Q: An exposed leucine sits among charged residues on a helix of the target, nuclear factor of kappa light polypeptide protein enhancer in B-cells inhibitor-like 1 from Desmophyllum pertusum.

The target sequence, possibly a single domain, is: MPSKADEEARHIYDKKVGSFIENTPSTIRYADVPWPCDGTAEDMVAVMLSGEEEQNVIRKRIKELALFWHPDKFFLRFGDNLSSQDRELITDAVLDISKQISAFWKGNDSEMQCT

The starting 87-residue minibinder is: NDDDGLTGAERRRRLRRLRRNNRFLLQLAQSIIARKAGRRRFVAQLRKVERSIRALLRLVAAGGNVSRLEAMRQNIKRVMQRILDAN

Backbone model:
């Protein structure tokens, strides 16, 4: 069973993303981006999926995360608002998260193929 | 040109942002086209978007109604978003 803390961390992230989409800052600093946590891209993917145990739910969630963090879509959607000072840092972080989501997707897909 | 009640300084600032943001949008379109060269129909759609961005850059450089130019830009972004979502 997922822990209460794991579900809360995912819920906090979801609220943060929803608020960011609804009320996107006119100037997006690094700290304004709804990073799931302060850790590595691997840590961030873990937070975004925390408390998820059902494979169908995990698969659907990974698709949603891949769409939001897809570099081309992220920069089309938010690039106008990125602080020029933080643009490079934000870009690098988004690319790292996107790569990690892809890596998680491939690992998850391999597990499903065994059945 | 006193559109949308902007001061001269506000107008100049918004035009500078439009130019910068349109150059970024152009670079993004060009980067996608380069990475997706084998997807010919997709690339053809993005090249139409690329041409629209270039036309908008010329209009921004000539100066004009900021609200109208911003609306044109948002429409280009909307079209580009639909192309990306379909592919």
């Amino acid at each position: 069973m997922p822990s209460k803390a794991d579900e809360e961390a995912r819920h906090i992230y979801d609220k943060k993303v929803g608020s960011f989409i609804e009320n996107t800052p006119s100037t997006i600093r690094y700290a304004d981006v709804p990073w799931p946590c302060d850790g590595t891209a691997e840590d961030m993917v873990a937070v975004m999926l925390s408390g998820e145990e059902e494979q169908n739910v995990i698969r659907k969630r990974i698709k949603e995360l891949a769409l939001f963090w897809h570099p081309d879509k992220f920069f089309l959607r938010f690039g106008d608002n990125l602080s020029s000072q933080d643009r490079e840092l934000i870009t690098d972080a988004v690319l790292d998260i996107s790569k990690q989501i892809s890596a998680f997707w491939k690992g998850n897909d391999s597990e499903m193929q065994c059945t | 040109n006193d559109d949308d009640g902007l001061t001269g300084a506000e107008r100049r600032r918004r035009l500078r942002r439009l130019r910068r943001n349109n150059r970024f949008l152009l670079q993004l379109a060009q980067s996608i086209i380069a990475r997706k060269a084998g997807r010919r129909r997709f690339v053809a759609q993005l090249r139409k978007v690329e041409r629209s961005i270039r036309a908008l850059l010329r209009l921004v450089a000539a100066g004009g109604n900021v609200s109208r130019l911003e609306a044109m830009r948002q429409n280009i972004k909307r079209v580009m978003q639909r192309i990306l979502d379909a592919n």

How do they meet?

A: That leucine, target Leu76, touches binder Leu28 on helix 1 and Lys77, Met80, Gln81 and Leu84 on helix 3. Salt bridges link binder Arg35 to target Asp72, binder Asp85 to target Lys73, and binder Arg73 and Lys77 to target Asp80. Every structure and binding effect here is computed, not measured.

Q: Each trial alters the best binder so far, the reference. What do Phe24→Gln and Gln81→Met do to the starting design?

A: They are predicted to improve binding, and both enter the reference. Met81 keeps the contact with target Leu76 and adds Lys73, whose hydrocarbon stem plausibly suits methionine. Gln24 only grazes target Gly79 and Arg87, whereas phenylalanine lay against Phe75 and Gly79; binder Leu28 also loses Phe75. Neither substitution can be credited alone.

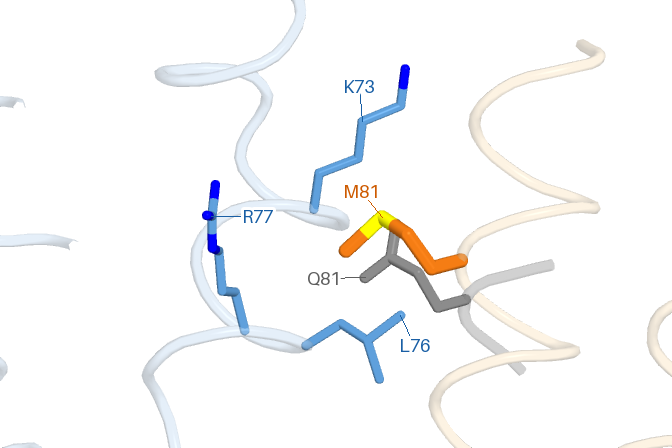
Gln81→Met, with the old side chain gray, the new one orange, and target Lys73, Leu76 and Arg77 blue. Dashes in these pictures mark polar contacts in a single prediction; a bond that most other predictions lack is treated as absent in the text.

Q: What about Ile32→Tyr on helix 1?

A: It comes out far behind in the prediction. Isoleucine rests against target Asp72, and the variant cannot be placed reliably. The ring may be too bulky there.

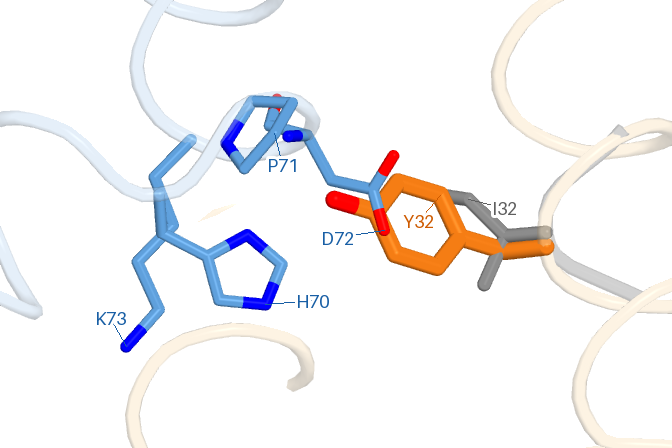
Ile32→Tyr overlaid on the reference pose, with target His70, Pro71, Asp72 and Lys73.

Q: And Arg35→Phe with Asp85→Glu?

A: The pair is predicted to destabilize the complex greatly. The original residues form salt bridges to target Asp72 and Lys73, respectively, and the new arrangement is uncertain. Glutamate keeps its charge while phenylalanine has none, so position 35 is the likelier culprit.

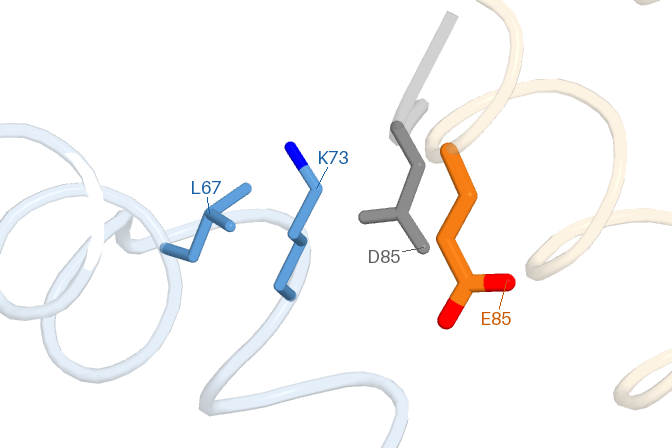
Asp85→Glu beside target Leu67 and Lys73.

Q: How does Met80→Leu fare?

A: It is about level in the prediction, so Met80 stays. Both side chains touch target Leu76, suggesting that either aliphatic shape serves.

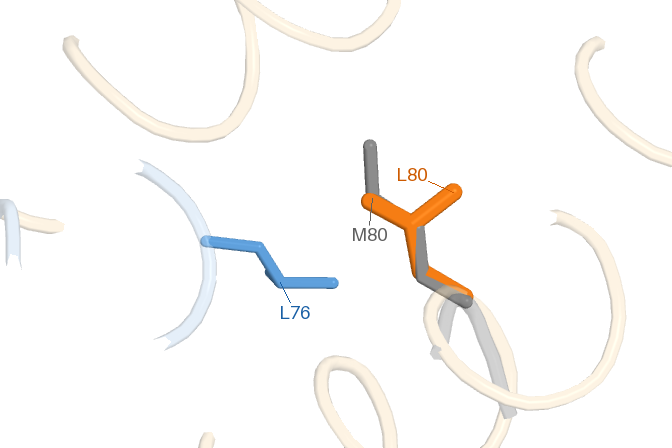
Met80→Leu with target Leu76.

Q: What follows from Gln24→Phe and Arg73→Asn?

A: Together they are predicted to impair binding. Phe24 regains target Phe75 and Gly79, but Asn73 gives up the salt bridge to target Asp80 and finds no lasting partner. Asparagine may be too short to reach.

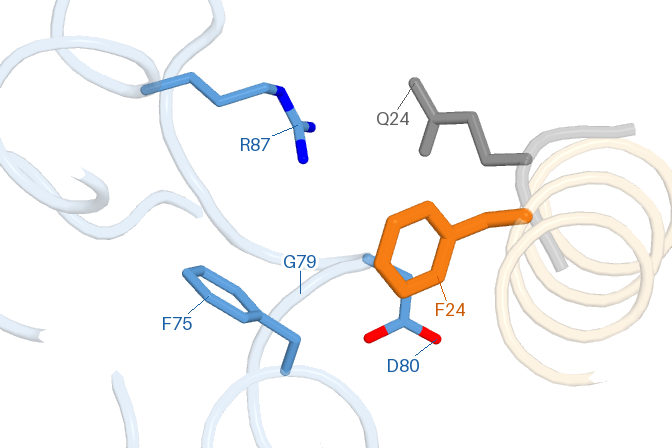
Gln24→Phe among target Phe75, Gly79, Asp80 and Arg87.

Q: Suppose Arg73→Leu comes with Leu84→Ala?

A: That design is far inferior by the score, and its placement is unresolved. Leucine cannot replace arginine's bridge to target Asp80, and alanine probably covers less of target Asp72 and Lys73 than Leu84 does. Either loss could matter.

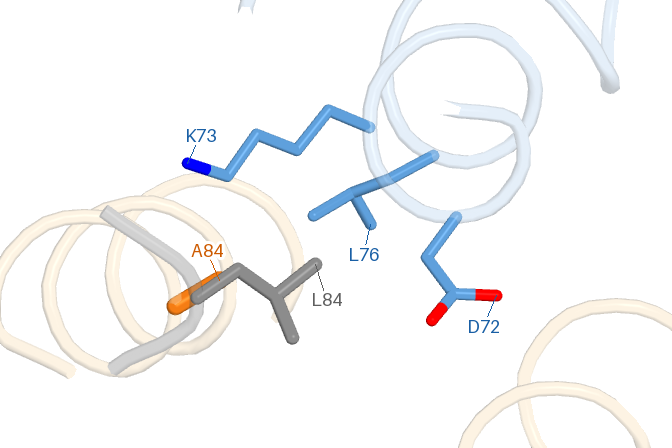
Leu84→Ala near target Asp72, Lys73 and Leu76.

Q: What happens with Leu84→Arg and Asp85→Tyr?

A: Binding is predicted to be severely impaired. No dependable pose emerges, but the substitutions put a positive charge where leucine meets target Asp72 and Lys73, and remove the acid paired with that lysine. Repulsion is one possible cause.

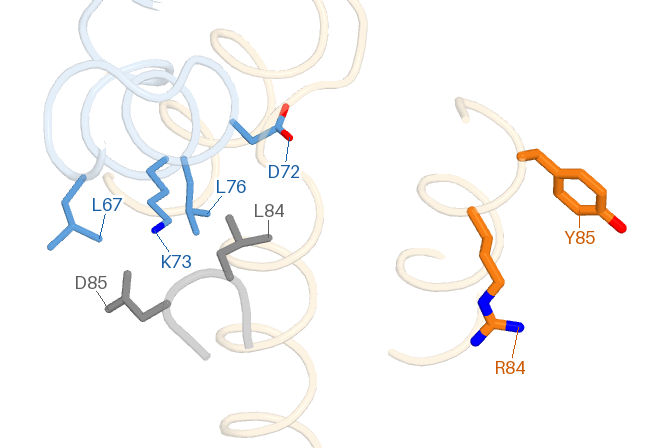
Leu84→Arg and Asp85→Tyr overlaid on the reference pose, with target Leu67, Asp72, Lys73 and Leu76.

Q: How does Ile32→Leu compare?

A: It comes out behind in the prediction. Both isomers lie against target Asp72, so the contacts do not explain the difference.

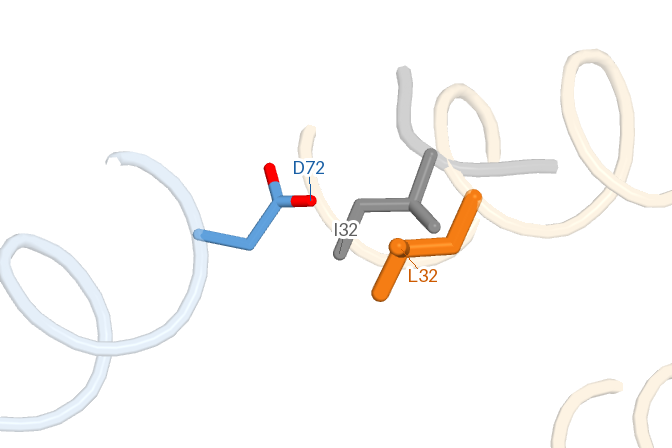
Ile32→Leu next to target Asp72.

Q: And Asn21→His with Gln74→Glu?

A: Predicted binding is essentially unchanged, and neither is kept. His21 touches target Asp80 as asparagine did and adds a hydrogen bond to its backbone. Position 74, previously without a steady partner, now brings a negative charge near that same aspartate. The effects may cancel.

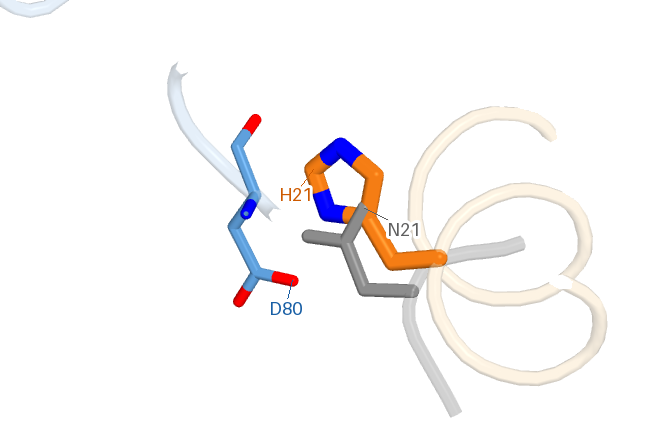
Asn21→His with target Asp80.

Q: What does the trial of Ile32→Thr and Asp85→Leu show?

A: A large destabilization of the complex is predicted, with no trustworthy geometry. Threonine offers target Asp72 less packing surface than isoleucine, and leucine cannot keep the salt bridge to target Lys73. Both may contribute.

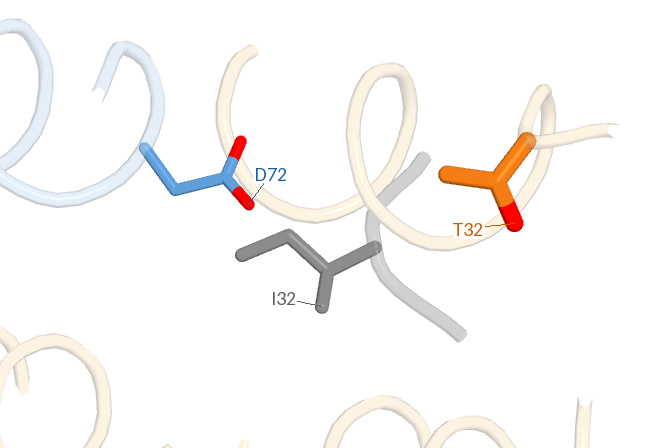
Ile32→Thr overlaid on the reference pose, with target Asp72.

Q: What of Gln24→Tyr plus Arg35→Tyr?

A: They fall far behind in the prediction. Tyr24 settles against target Arg87, which glutamine only brushed, but Tyr35 loses the salt bridge to target Asp72 and has no consistent contact. This again suggests that the charge at position 35 matters, though it is not tested alone.

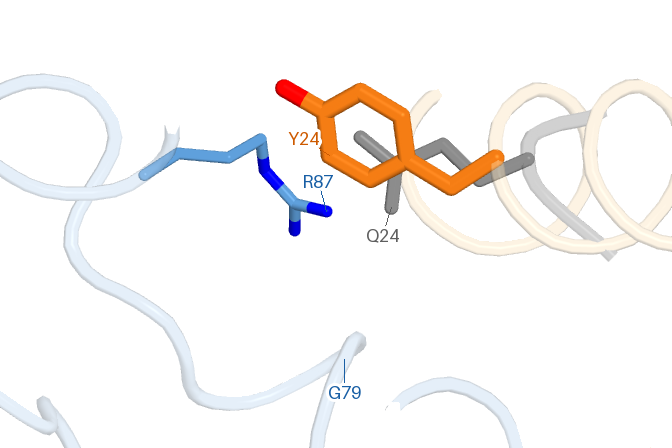
Gln24→Tyr beside target Gly79 and Arg87.

Q: Where do Leu84→Asp and Asp85→Lys lead?

A: To a design much inferior by the score, with no clear docking position. In the reference geometry, Asp84 would replace nonpolar packing with an acid beside target Asp72, and Lys85 would turn the bridge to target Lys73 into a meeting of like charges. Both would be expected to repel.

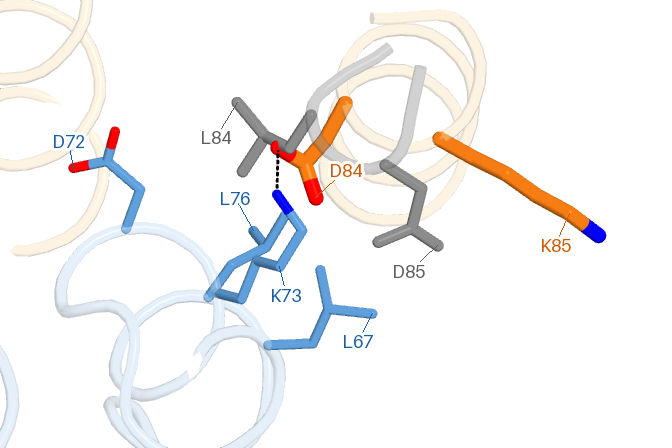
Leu84→Asp and Asp85→Lys with target Leu67, Asp72, Lys73 and Leu76.

Q: How about Lys77→Tyr and Asp85→Tyr?

A: These are predicted to impair binding sharply. Lys77 lays its stem on target Leu76 and pairs its charge with Asp80, while binder Asp85 pairs with target Lys73. The tyrosines' contacts are uncertain, but neutral rings can supply neither salt bridge.

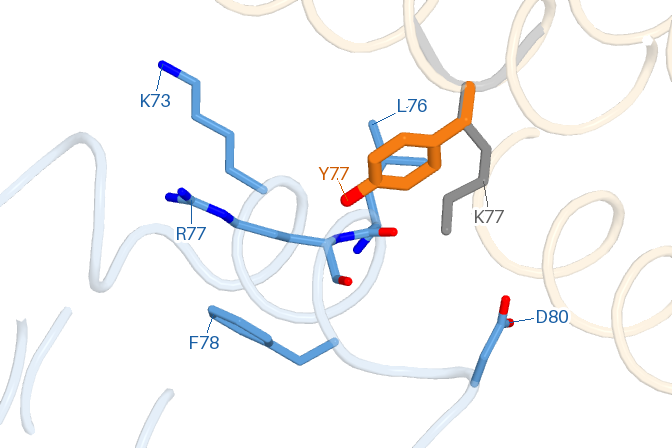
Lys77→Tyr overlaid on the reference pose, with target Lys73, Leu76, Arg77, Phe78 and Asp80.

Q: And Leu28→Tyr with Met80→Tyr?

A: The combination is predicted to destabilize the complex strongly. Both original residues touch target Leu76; Tyr80 still does, but Tyr28 shifts to Phe75. Binder Gln24 gains a hydrogen bond to target Arg87, apparently too little to offset what may be crowding around Leu76.

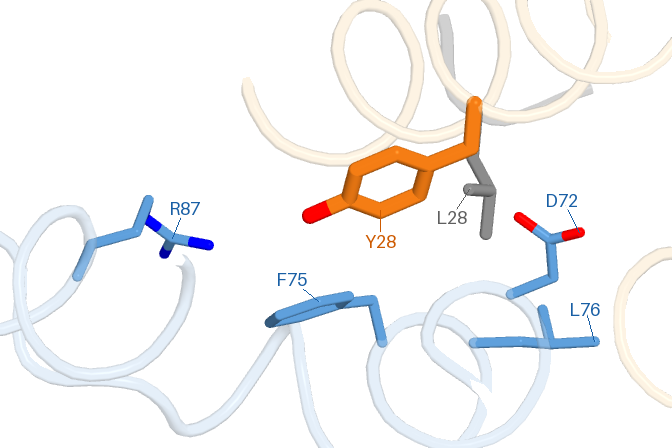
Leu28→Tyr among target Asp72, Phe75, Leu76 and Arg87.

Q: What does Arg73→His do?

A: It comes out ahead in the prediction and joins the reference. A hydrogen bond to target Asp80 replaces the salt bridge. Elsewhere, binder Gln24 gains a hydrogen bond to target Arg87, binder Leu28 recovers target Phe75, and binder Lys77 adds packing against Asp80. The compact histidine may let its neighbours settle closer while still reaching the aspartate.

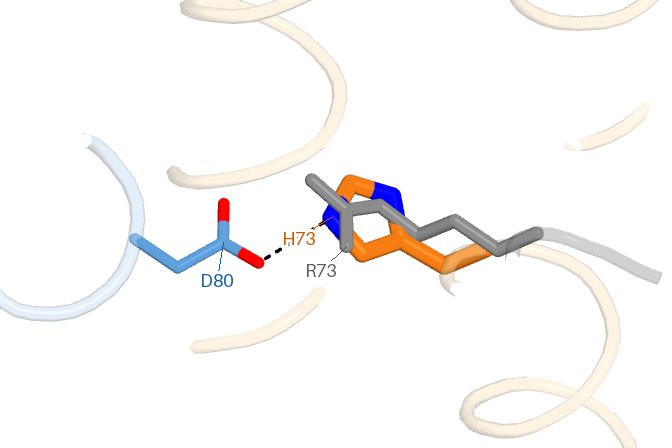
Arg73→His with target Asp80.

Q: From there, what about Met81→Gln and Leu84→Tyr?

A: The variant is inferior by the score. Tyr84 retains leucine's packing against target Asp72 and Lys73 and adds hydrogen bonds to His70 and Asp72. However, Gln81 keeps only target Leu76, losing Lys73, and binder Lys77 slips off Leu76. The lost packing may outweigh the new bonds.

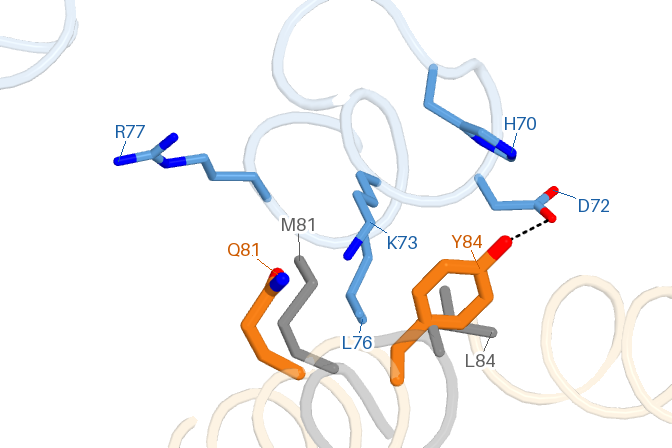
Leu84→Tyr and Met81→Gln with target His70, Asp72, Lys73, Leu76 and Arg77.

Q: Which design is best overall?

A: The one carrying Phe24→Gln, Arg73→His and Gln81→Met. It comes out far ahead of the start in the prediction, with a confidently modelled interface.

Its sequence is: NDDDGLTGAERRRRLRRLRRNNRQLLQLAQSIIARKAGRRRFVAQLRKVERSIRALLRLVAAGGNVSRLEAMHQNIKRVMMRILDAN

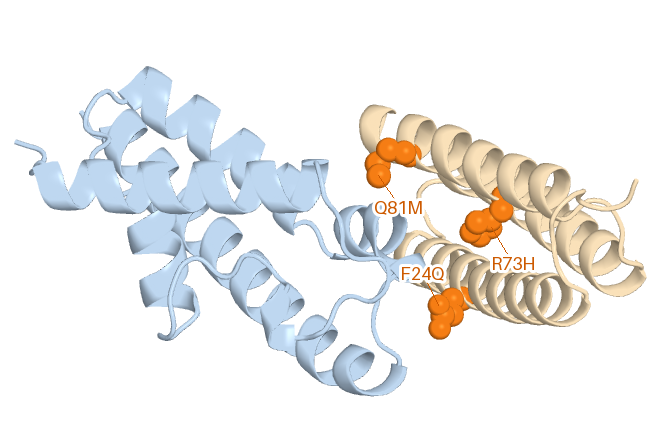
The whole final complex, with the target pale blue, the binder pale orange, and side chains that differ from the start as orange spheres.

Q: What does this target want from a binder?

A: The predictions favor aliphatic side chains around target Leu76: binder Leu28, Met81, methionine or leucine at 80, and the stem of Lys77. Beside target Asp72, they favor binder Leu84 and Ile32, the latter over both leucine and tyrosine.

Around this packing they favor complementary charges, with binder Arg35, Lys77 and Asp85 facing target Asp72, Asp80 and Lys73, respectively, although that evidence comes from paired substitutions. At binder position 73, a hydrogen-bonding histidine is preferred to arginine. Helix 1 supplies further polar contacts: Gln24 to target Arg87, Asn21 to Asp80, and Arg17 to the backbones of Ser26 and Asp80.

The predictions argue against tyrosines at 28 and 80 together, like charges facing target Asp72 and Lys73, and giving up the remaining salt bridges for nonpolar or aromatic side chains.